# Fitting an antibody around a helical glutamate

A glutamate sits on a helix at the heart of this binding site, with an arginine and a lysine close by and several isoleucines alongside. The target is late endosomal/lysosomal adaptor and MAPK and MTOR activator 5 from Hanseniaspora, and the binder is an antibody Fv.

Target sequence: MSVDLQQIDLTKLIPHAIGHIAFDENKKIVNCSGIGIERSKNLEEIDQLNDIEVEDNFALIEQGPVKIYIYRNEGQTVAVYSYTGN

Starting design: VH: EVQLVESGGGLIQPGGSLRLSCAASGLTLSKYATSWVRQAPGKGLEWVSVLYPNGETYYAGSVKGRFTISRDNSKNTLYLQMNSLRAEDTAVYYCARDDDTDLKMVWGQGTTVTVSS VL: DIQMTQSPSSLSASVGDRVTITCRASQSIYILLNWYQQKPGKAPKLLIYAATNLESGVPSRFSGSGSGTDFTLTISSLQPEDFATYYCQQFPISPPITFGPGTKVDIK

This is the structural model for those sequences.
């Protein structure tokens, strides 16, 4: 229940969200949505999201028209994919 | 330049077996979700199978138990092993993968499989 | 599973006509919708990606719109070379990866 509410809140707070991945400190997937469902099956993607350095618990990755908003706290990571093109 | 080239199609009798190949250049297949999609003559596009980087595989119900998707990383090649072939498996078979940066699919040119007595 | 439908299944139109094809997903796919054109004997050709973006080399008479579950491909002024079948496709979210059944466009 709390995971579902947290997932809904985070994706609703990021404009133009098209998916998310949430995972723990061991890179175990907690939940995912949208394009995050398939991207969570890419081990190099998860490694990159886990290894990025956060400032004040946040980071941003830009992949062309896709932005990835990363929040990390106490070993938990949430990456929200946002489409900024068009 | 990214290219996907399918091969291994041909004429086969019902009950026979055939292995399709999809050789990739300009990218490392094991880093992407890669799929087989087919199109029967005069019909629409039908997804057949997908292989994910984590090794998970999924199949359309119409081919489950008869078809096996696999990858040889040293050859950068995706395969579709097709057993117990039926007339309804007659189609052009395409390999495809997603393009993470642009939200597109990259397609090959297709290889034709004809299953006929 | 996400089901994709298209309307109409076929149409006939004259050169110069405005043509509209619709695609519907059984649940929200955000803007994760591609459109393809396919001519007989050829592989599908990407026209529109991410619902609204025109692929390089595609004529500007093609446009896409929509988000969520309802999407539209528009040809503003139909040309003779636009005789083809048009497919929508959800950009993969999860298997099964699904396509619309197609819309055949015939030129009168």
């Amino acid at each position: 229940m709390s995971v579902d509410l947290q997932q809904i809140d985070l994706t609703k707070l990021i404009p133009h969200a098209i998916g998310h991945i949430a995972f723990d400190e061991n890179k175990k997937i907690v939940n995912c949505s949208g394009i995050g469902i398939e991207r969570s099956k890419n081990l190099e993607e998860i490694d990159q999201l886990n290894d990025i350095e956060v400032e004040d618990n946040f980071a941003l990755i830009e992949q062309g028209p896709v932005k990835i908003y990363i929040y990390r706290n106490e070993g938990q990571t949430v990456a929200v994919y946002s489409y900024t093109g068009n | 330049e990214v290219q996907l080239v399918e091969s291994g199609g041909g004429l086969i009798q019902p009950g026979g077996s055939l292995r399709l190949s999809c050789a990739a250049s300009g990218l490392t297949l094991s880093k992407y979700a890669t799929s087989w999609v087919r199109q029967a003559p005069g019909k629409g596009l039908e997804w057949v199978s997908v292989l994910y980087p984590n090794g998970e595989t999924y199949y359309a119900g119409s081919v489950k138990g008869r078809f096996t998707i696999s990858r040889d990383n040293s050859k950068n090649t995706l395969y579709l092993q097709m057993n117990s072939l039926r007339a309804e498996d007659t189609a052009v078979y395409y390999c495809a993968r997603d393009d993470d940066t642009d939200l597109k699919m990259v397609w090959g040119q297709g290889t034709t499989v004809t299953v006929s007595s | 599973d996400i089901q994709m439908t298209q309307s109409p299944s076929s149409l006939s139109a004259s050169v110069g006509d405005r043509v509209t094809i619709t695609c519907r997903a059984s649940q929200s796919i955000y803007i994760l919708l591609n459109w393809y054109q396919q001519k007989p004997g050829k592989a599908p050709k990407l026209l529109i990606y991410a619902a609204t973006n025109l692929e390089s080399g595609v004529p500007s008479r093609f446009s896409g719109s929509g988000s969520g579950t309802d999407f539209t491909l528009t040809i503003s002024s139909l040309q003779p070379e636009d005789f083809a079948t048009y497919y929508c496709q959800q950009f993969p979210i999860s298997p099964p990866i699904t396509f619309g059944p197609g819309t055949k466009v015939d030129i009168k």

Every structure and verdict here comes from computation, with nothing measured. Binder residues are marked VH or VL and numbered sequentially along each chain, while unmarked residues belong to the target. Each mutant is built on the incumbent, the best design so far, and compared with it.

## VH N54D + VH T101D

Q: VH Asn54 makes a backbone hydrogen bond with Lys41 and touches Leu43, while VH Thr101 grazes Gln63, Pro65 and Val66. What happens with aspartate at both?

A: The mutant ranks lower. VH Asp101 forms a salt bridge with Arg39, but VH Asp54 loses Leu43. The bridge may not repay the cost of stripping water from the new charges.

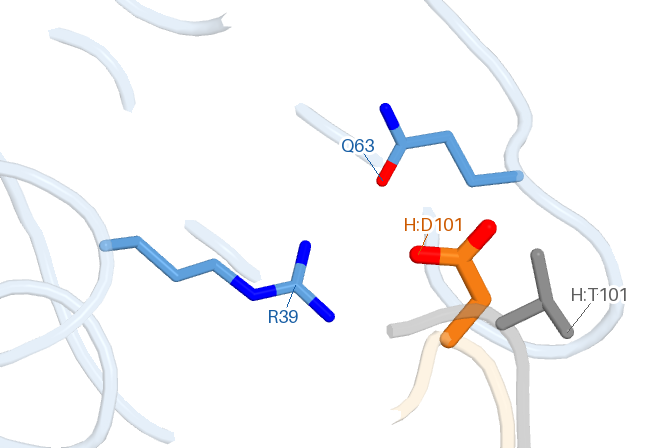
VH T101D beside Arg39 and Gln63, with the old side chain gray, the new one orange and target residues blue. Each close-up shows one of several predicted models, with close polar atoms joined by dashes; the discussion ignores those that don't recur across predictions.

## VH A33E + VH P53Y

Q: VH Ala33 just reaches Glu38, and VH Pro53 rests against Asn42. How do larger side chains fare?

A: Predicted affinity decreases. Both contacts persist, but VH Asn54 loses its backbone bond to Lys41. Replacing proline may loosen that loop, and the new glutamate may repel Glu38.

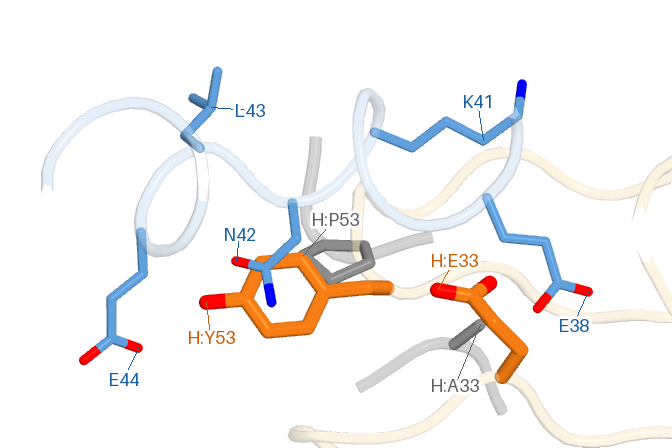
VH A33E + VH P53Y with Glu38, Lys41 and Asn42.

## VH Y58R + VL P92V

Q: VH Tyr58 only brushes Lys41, as VL Pro92 does Glu38. How much do these positions matter?

A: The pair is predicted to be severely damaging. No reliable bound structure emerges, so contacts cannot explain why. Repulsion from Lys41 and altered loop shape are both possibilities.

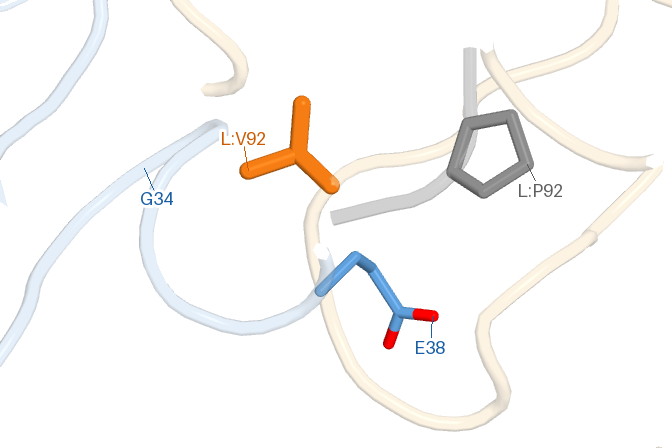
VL P92V with Gly34 and Glu38.

## VH E56I + VL S94Y

Q: VH Glu56 forms a salt bridge with Lys41, and VL Ser94 lies against Ile37. What do more hydrophobic side chains bring?

A: This mutant ranks far lower and cannot be placed confidently on the target. Isoleucine cannot pair with a charge, and tyrosine might crowd Ile37, so either swap could be responsible.

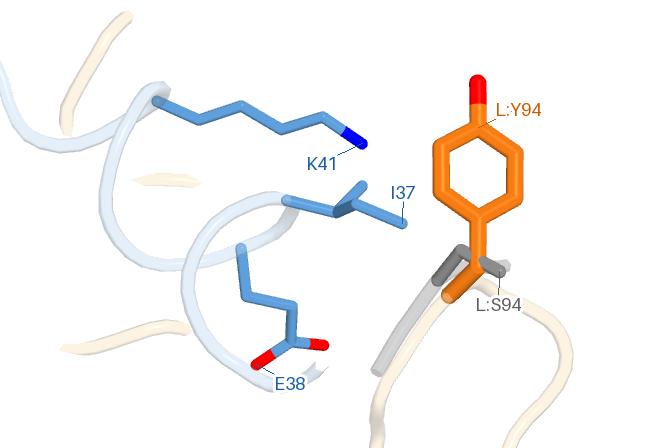
VL S94Y with Ile37, Glu38 and Lys41.

## VH Y52K + VH D102Q

Q: VH Tyr52 hydrogen-bonds to Glu38 and leans on both it and Lys41, while VH Asp102 skims Pro65. How do lysine and glutamine compare?

A: The modelled interface deteriorates. VH Gln102 meets Pro65, and VH Lys52 pairs with Glu38 but sits near Lys41. Repulsion there may explain why neighboring contacts with Lys41 and Asn42 disappear.

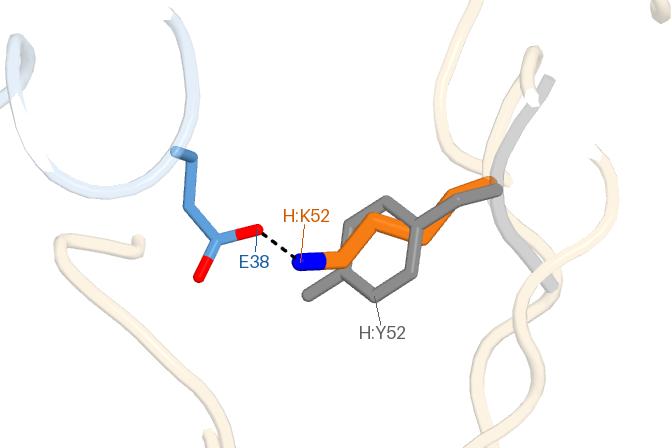
VH Y52K beside Glu38, with the old binder laid onto the new pose.

## VH D100P + VL N53D

Q: VH Asp100 touches Arg39 and makes a backbone hydrogen bond to it, while VL Asn53 hydrogen-bonds to Tyr83. What follows from removing one acid and adding another?

A: Predicted affinity increases, and this mutant becomes the incumbent. VH Pro100 gives up the backbone bond but nestles against Ile35 and Arg39. VL Asp53 keeps its bond and adds packing with Tyr83, and VL Tyr49 bonds to Asn86. Closer packing at either site could account for the gain.

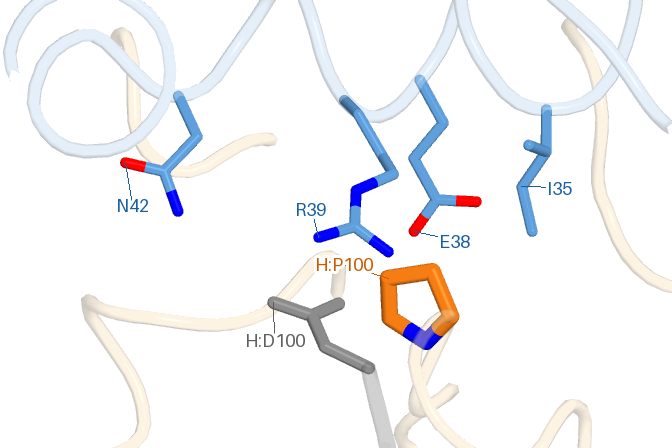
VH D100P among Ile35, Glu38, Arg39 and Asn42.

## VL Y30N + VL L32I

Q: VL Tyr30 covers Ile18, and VL Leu32 spans Ile18 and Ile35. What do asparagine and isoleucine do here?

A: The mutant underperforms in silico. VL Asn30 bonds to the Ala17 backbone and VL Ile32 keeps Ile35, but both leave Ile18, and VL Phe91 leaves Ile35. Lost hydrophobic cover probably outweighs the new contacts.

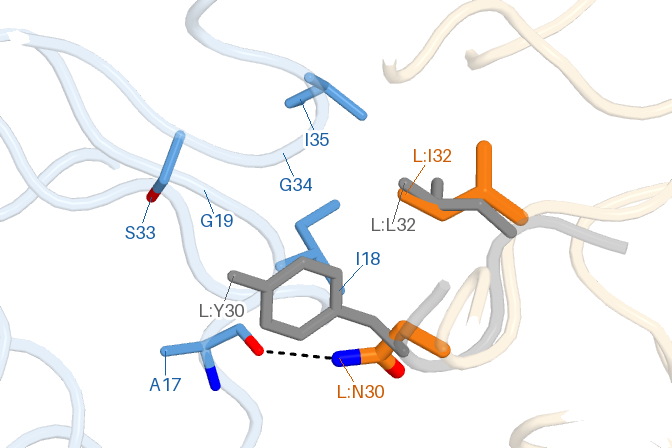
VL Y30N + VL L32I with Ala17, Ile18 and Ile35.

## VH E56Q + VH L103D

Q: VH Glu56 pairs with Lys41, and VH Leu103 sits against Ile18 and Tyr83. What if the first loses its charge and the second gains one?

A: Predicted affinity decreases sharply, leaving no trustworthy pose. Burying an acid against hydrophobic residues is plausibly costly, as is giving up the salt bridge.

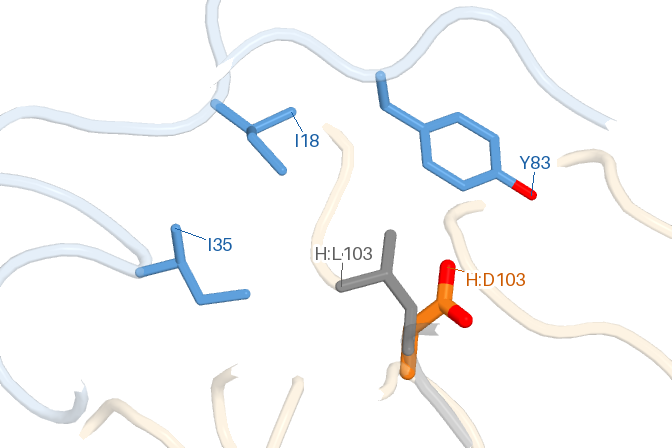
VH L103D with Ile18, Ile35 and Tyr83, the mutant laid onto the earlier design's pose.

## VH Y52R + VL Y49L

Q: VH Tyr52 lies across Glu38 and Lys41, and framework residue VL Tyr49 bonds to Asn86. How do arginine and leucine serve instead?

A: They are predicted to be damaging together. VH Arg52 forms a salt bridge with Glu38, while VL Leu49 trades Asn86 for Tyr83. As with lysine at this VH position, the positive charge lands near Lys41, which may cancel the benefit.

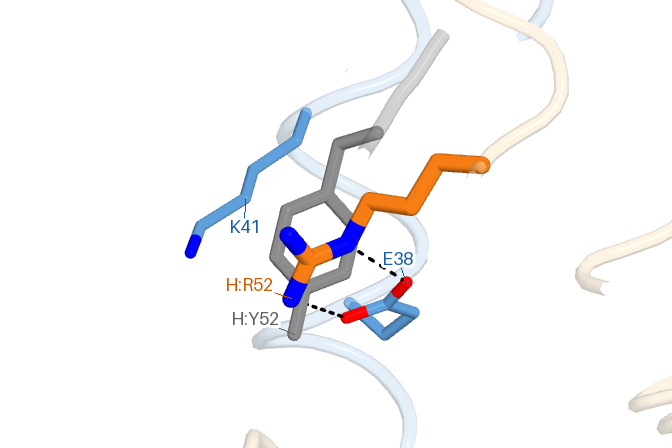
VH Y52R with Glu38 and Lys41.

## VH D98Y + VH P100S

Q: VH Asp98 sits near the likewise negative Glu38, and VH Pro100 contacts Ile35 and Arg39. What comes of two hydroxyl-bearing replacements?

A: The modelled interface improves, and both swaps carry forward. VH Ser100 keeps the packing, bonds to Glu38 and restores the backbone bond to Arg39. VH Tyr98 makes no steady contact, and some packing on Ile37 and Glu38 is lost elsewhere. Relieved repulsion, the new bonds or both may explain the gain.

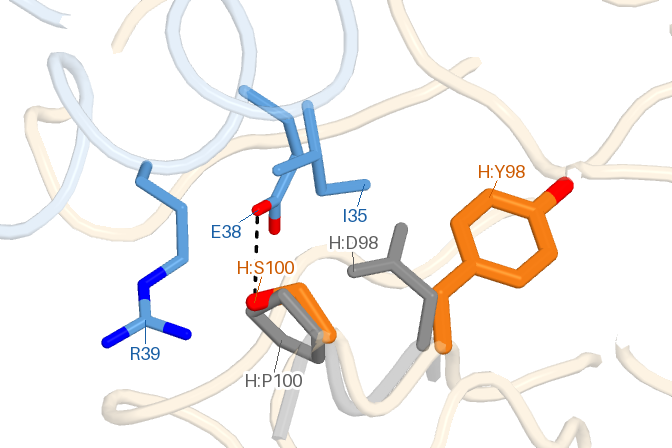
VH D98Y + VH P100S with Ile35, Glu38 and Arg39.

## VH N54D + VL I93L

Q: VH Asn54 holds Lys41 through packing and a backbone bond, while VL Ile93 touches Gly34 and Ile37. Do same-size replacements register?

A: They do, and the mutant ranks lower. VH Asp54 keeps its contacts, but VL Leu93 shifts from Ile37 to Ile35, perhaps displacing VL Phe91, which loses that contact. VH N54D has now accompanied two declines, though never alone.

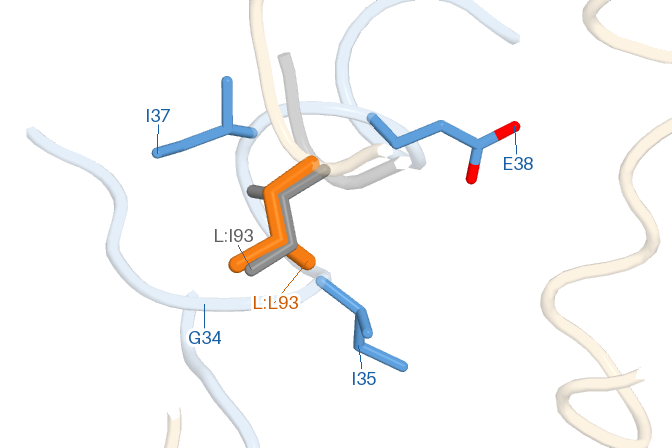
VL I93L with Gly34, Ile35, Ile37 and Glu38.

## VL I93A + VL P96A

Q: VL Ile93 meets Gly34 and Ile37, whereas VL Pro96 has no lasting target contact. What does trimming both to alanine do?

A: The mutant outperforms the incumbent in silico and replaces it. Neither alanine makes much contact, and VL sheds some packing on Ile18 and Ile35. However, VH Tyr52 regains Glu38, and VH Glu56 and VH Tyr58 close against Lys41. A slimmer VL loop may let VH settle onto the helix.

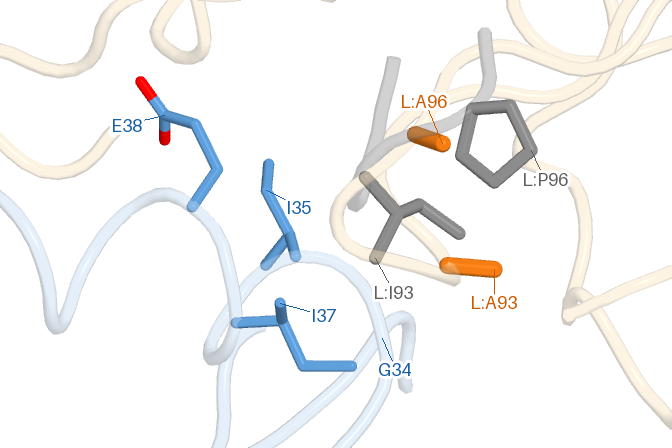
VL I93A + VL P96A with Gly34, Ile35, Ile37 and Glu38.

## VL L32H + VL P95V

Q: VL Leu32 contacts Gly34 and Ile35, and VL Pro95 rests on Ile37. How are histidine and valine received?

A: The pair is predicted to be tolerated, with no clear gain, so the incumbent stays. VL His32 adds packing on Ile18 and bonds to the Ile18 and Ile35 backbones, while VL Val95 scarcely reaches Ile37. These effects may offset each other.

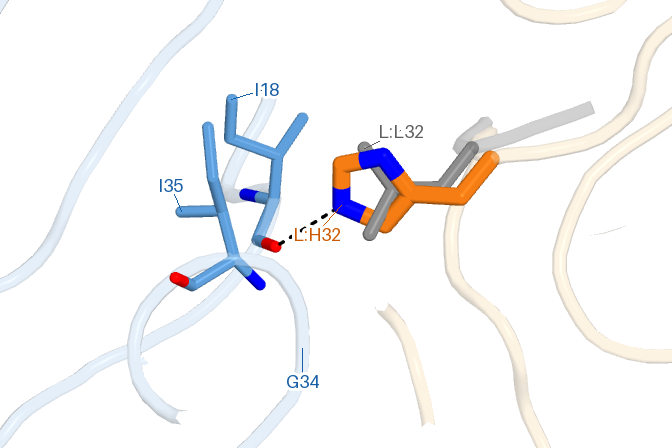
VL L32H with Ile18, Gly34 and Ile35.

## VL Y30W + VL I31T

Q: VL Tyr30 now spreads over Ala17, Ile18, Gly19, Ser33 and Gly34, bonding to Ser33, while VL Ile31 touches Ile18 and Tyr83. What if one grows and the other shrinks?

A: Predicted affinity is essentially unchanged, and neither swap is kept. VL Trp30 retains Ala17, Ile18 and Gly34, while VL Thr31 only grazes Ile18. VL Leu32 picks up Ile18, possibly compensating.

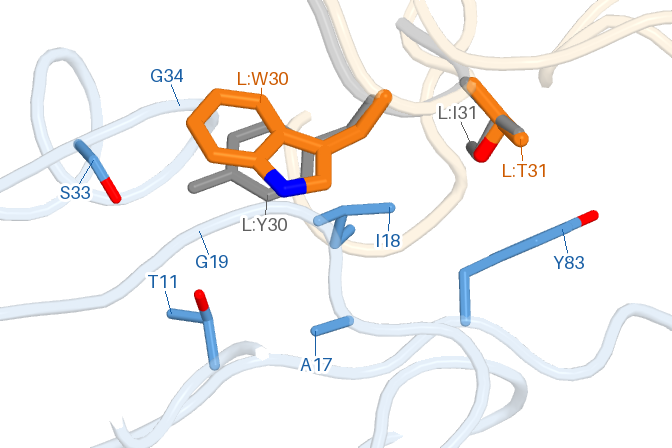
VL Y30W + VL I31T with Ala17, Ile18, Ser33, Gly34 and Tyr83.

## VH Y98K + VH T101F

Q: VH Tyr98 now rests on Glu38, and VH Thr101 lightly touches Arg39, Gln63, Pro65 and Val66. What do a positive charge and a new ring contribute?

A: The modelled interface deteriorates badly. VH Lys98 pairs with Glu38 and VH Phe101 meets Arg39 and Gln63, but VH Ser100 loses its Glu38 bond and Ile35 packing. Either swap may disturb how this loop sits.

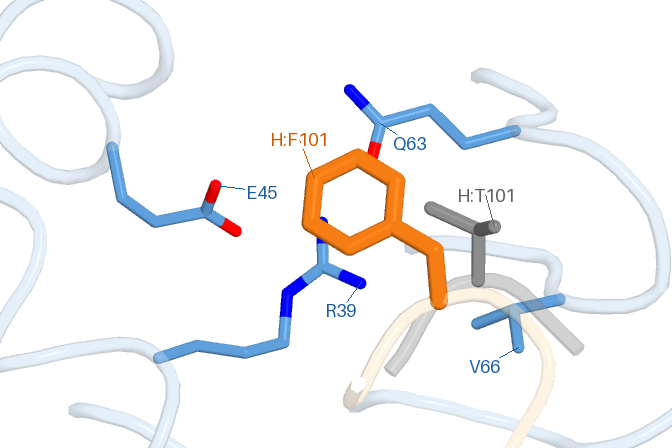
VH T101F with Arg39, Glu45, Gln63 and Val66.

## What the target asks of a binder

The best design carries VH D98Y + VH D100S + VL N53D + VL I93A + VL P96A. It ranks far higher than the start, and its interface is confidently predicted.

Final design: VH: EVQLVESGGGLIQPGGSLRLSCAASGLTLSKYATSWVRQAPGKGLEWVSVLYPNGETYYAGSVKGRFTISRDNSKNTLYLQMNSLRAEDTAVYYCARYDSTDLKMVWGQGTTVTVSS VL: DIQMTQSPSSLSASVGDRVTITCRASQSIYILLNWYQQKPGKAPKLLIYAATDLESGVPSRFSGSGSGTDFTLTISSLQPEDFATYYCQQFPASPAITFGPGTKVDIK

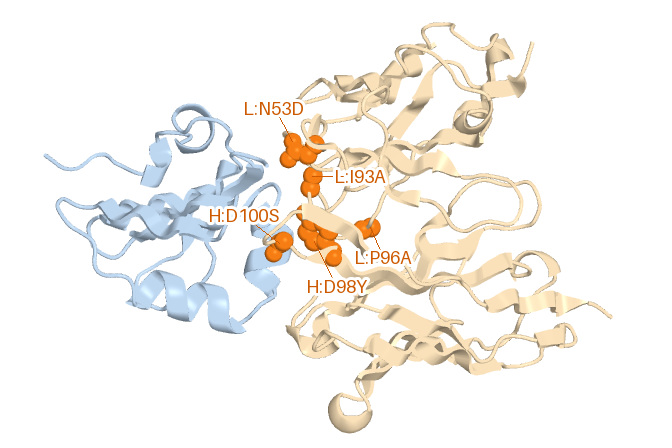
The final complex, with the target pale blue, the binder pale orange and side chains that differ from the start as orange spheres.

Around Glu38, the predictions favor neutral partners: aromatic VH Tyr52 and VH Tyr98, and small, polar VH Ser100, which bonds to both Glu38 and Arg39. At Lys41, they favor the acid of VH Glu56 and the backbone bond of VH Asn54.

Ile18, Ile35 and Tyr83 suit mainly hydrophobic cover from VH Leu103, VL Tyr30, VL Ile31 and VL Leu32, with some polar swaps tolerated and VL Asp53 bonding to Tyr83. Near Ile37, a slim VL loop is favored.

The predictions argue against adding charges of either sign around Glu38, removing the acid that faces Lys41, or putting one into the hydrophobic patch. Every mutant that gains a salt bridge ranks lower, so weigh a new contact against those it disturbs. Because the swaps come in pairs, each single-position preference remains an inference.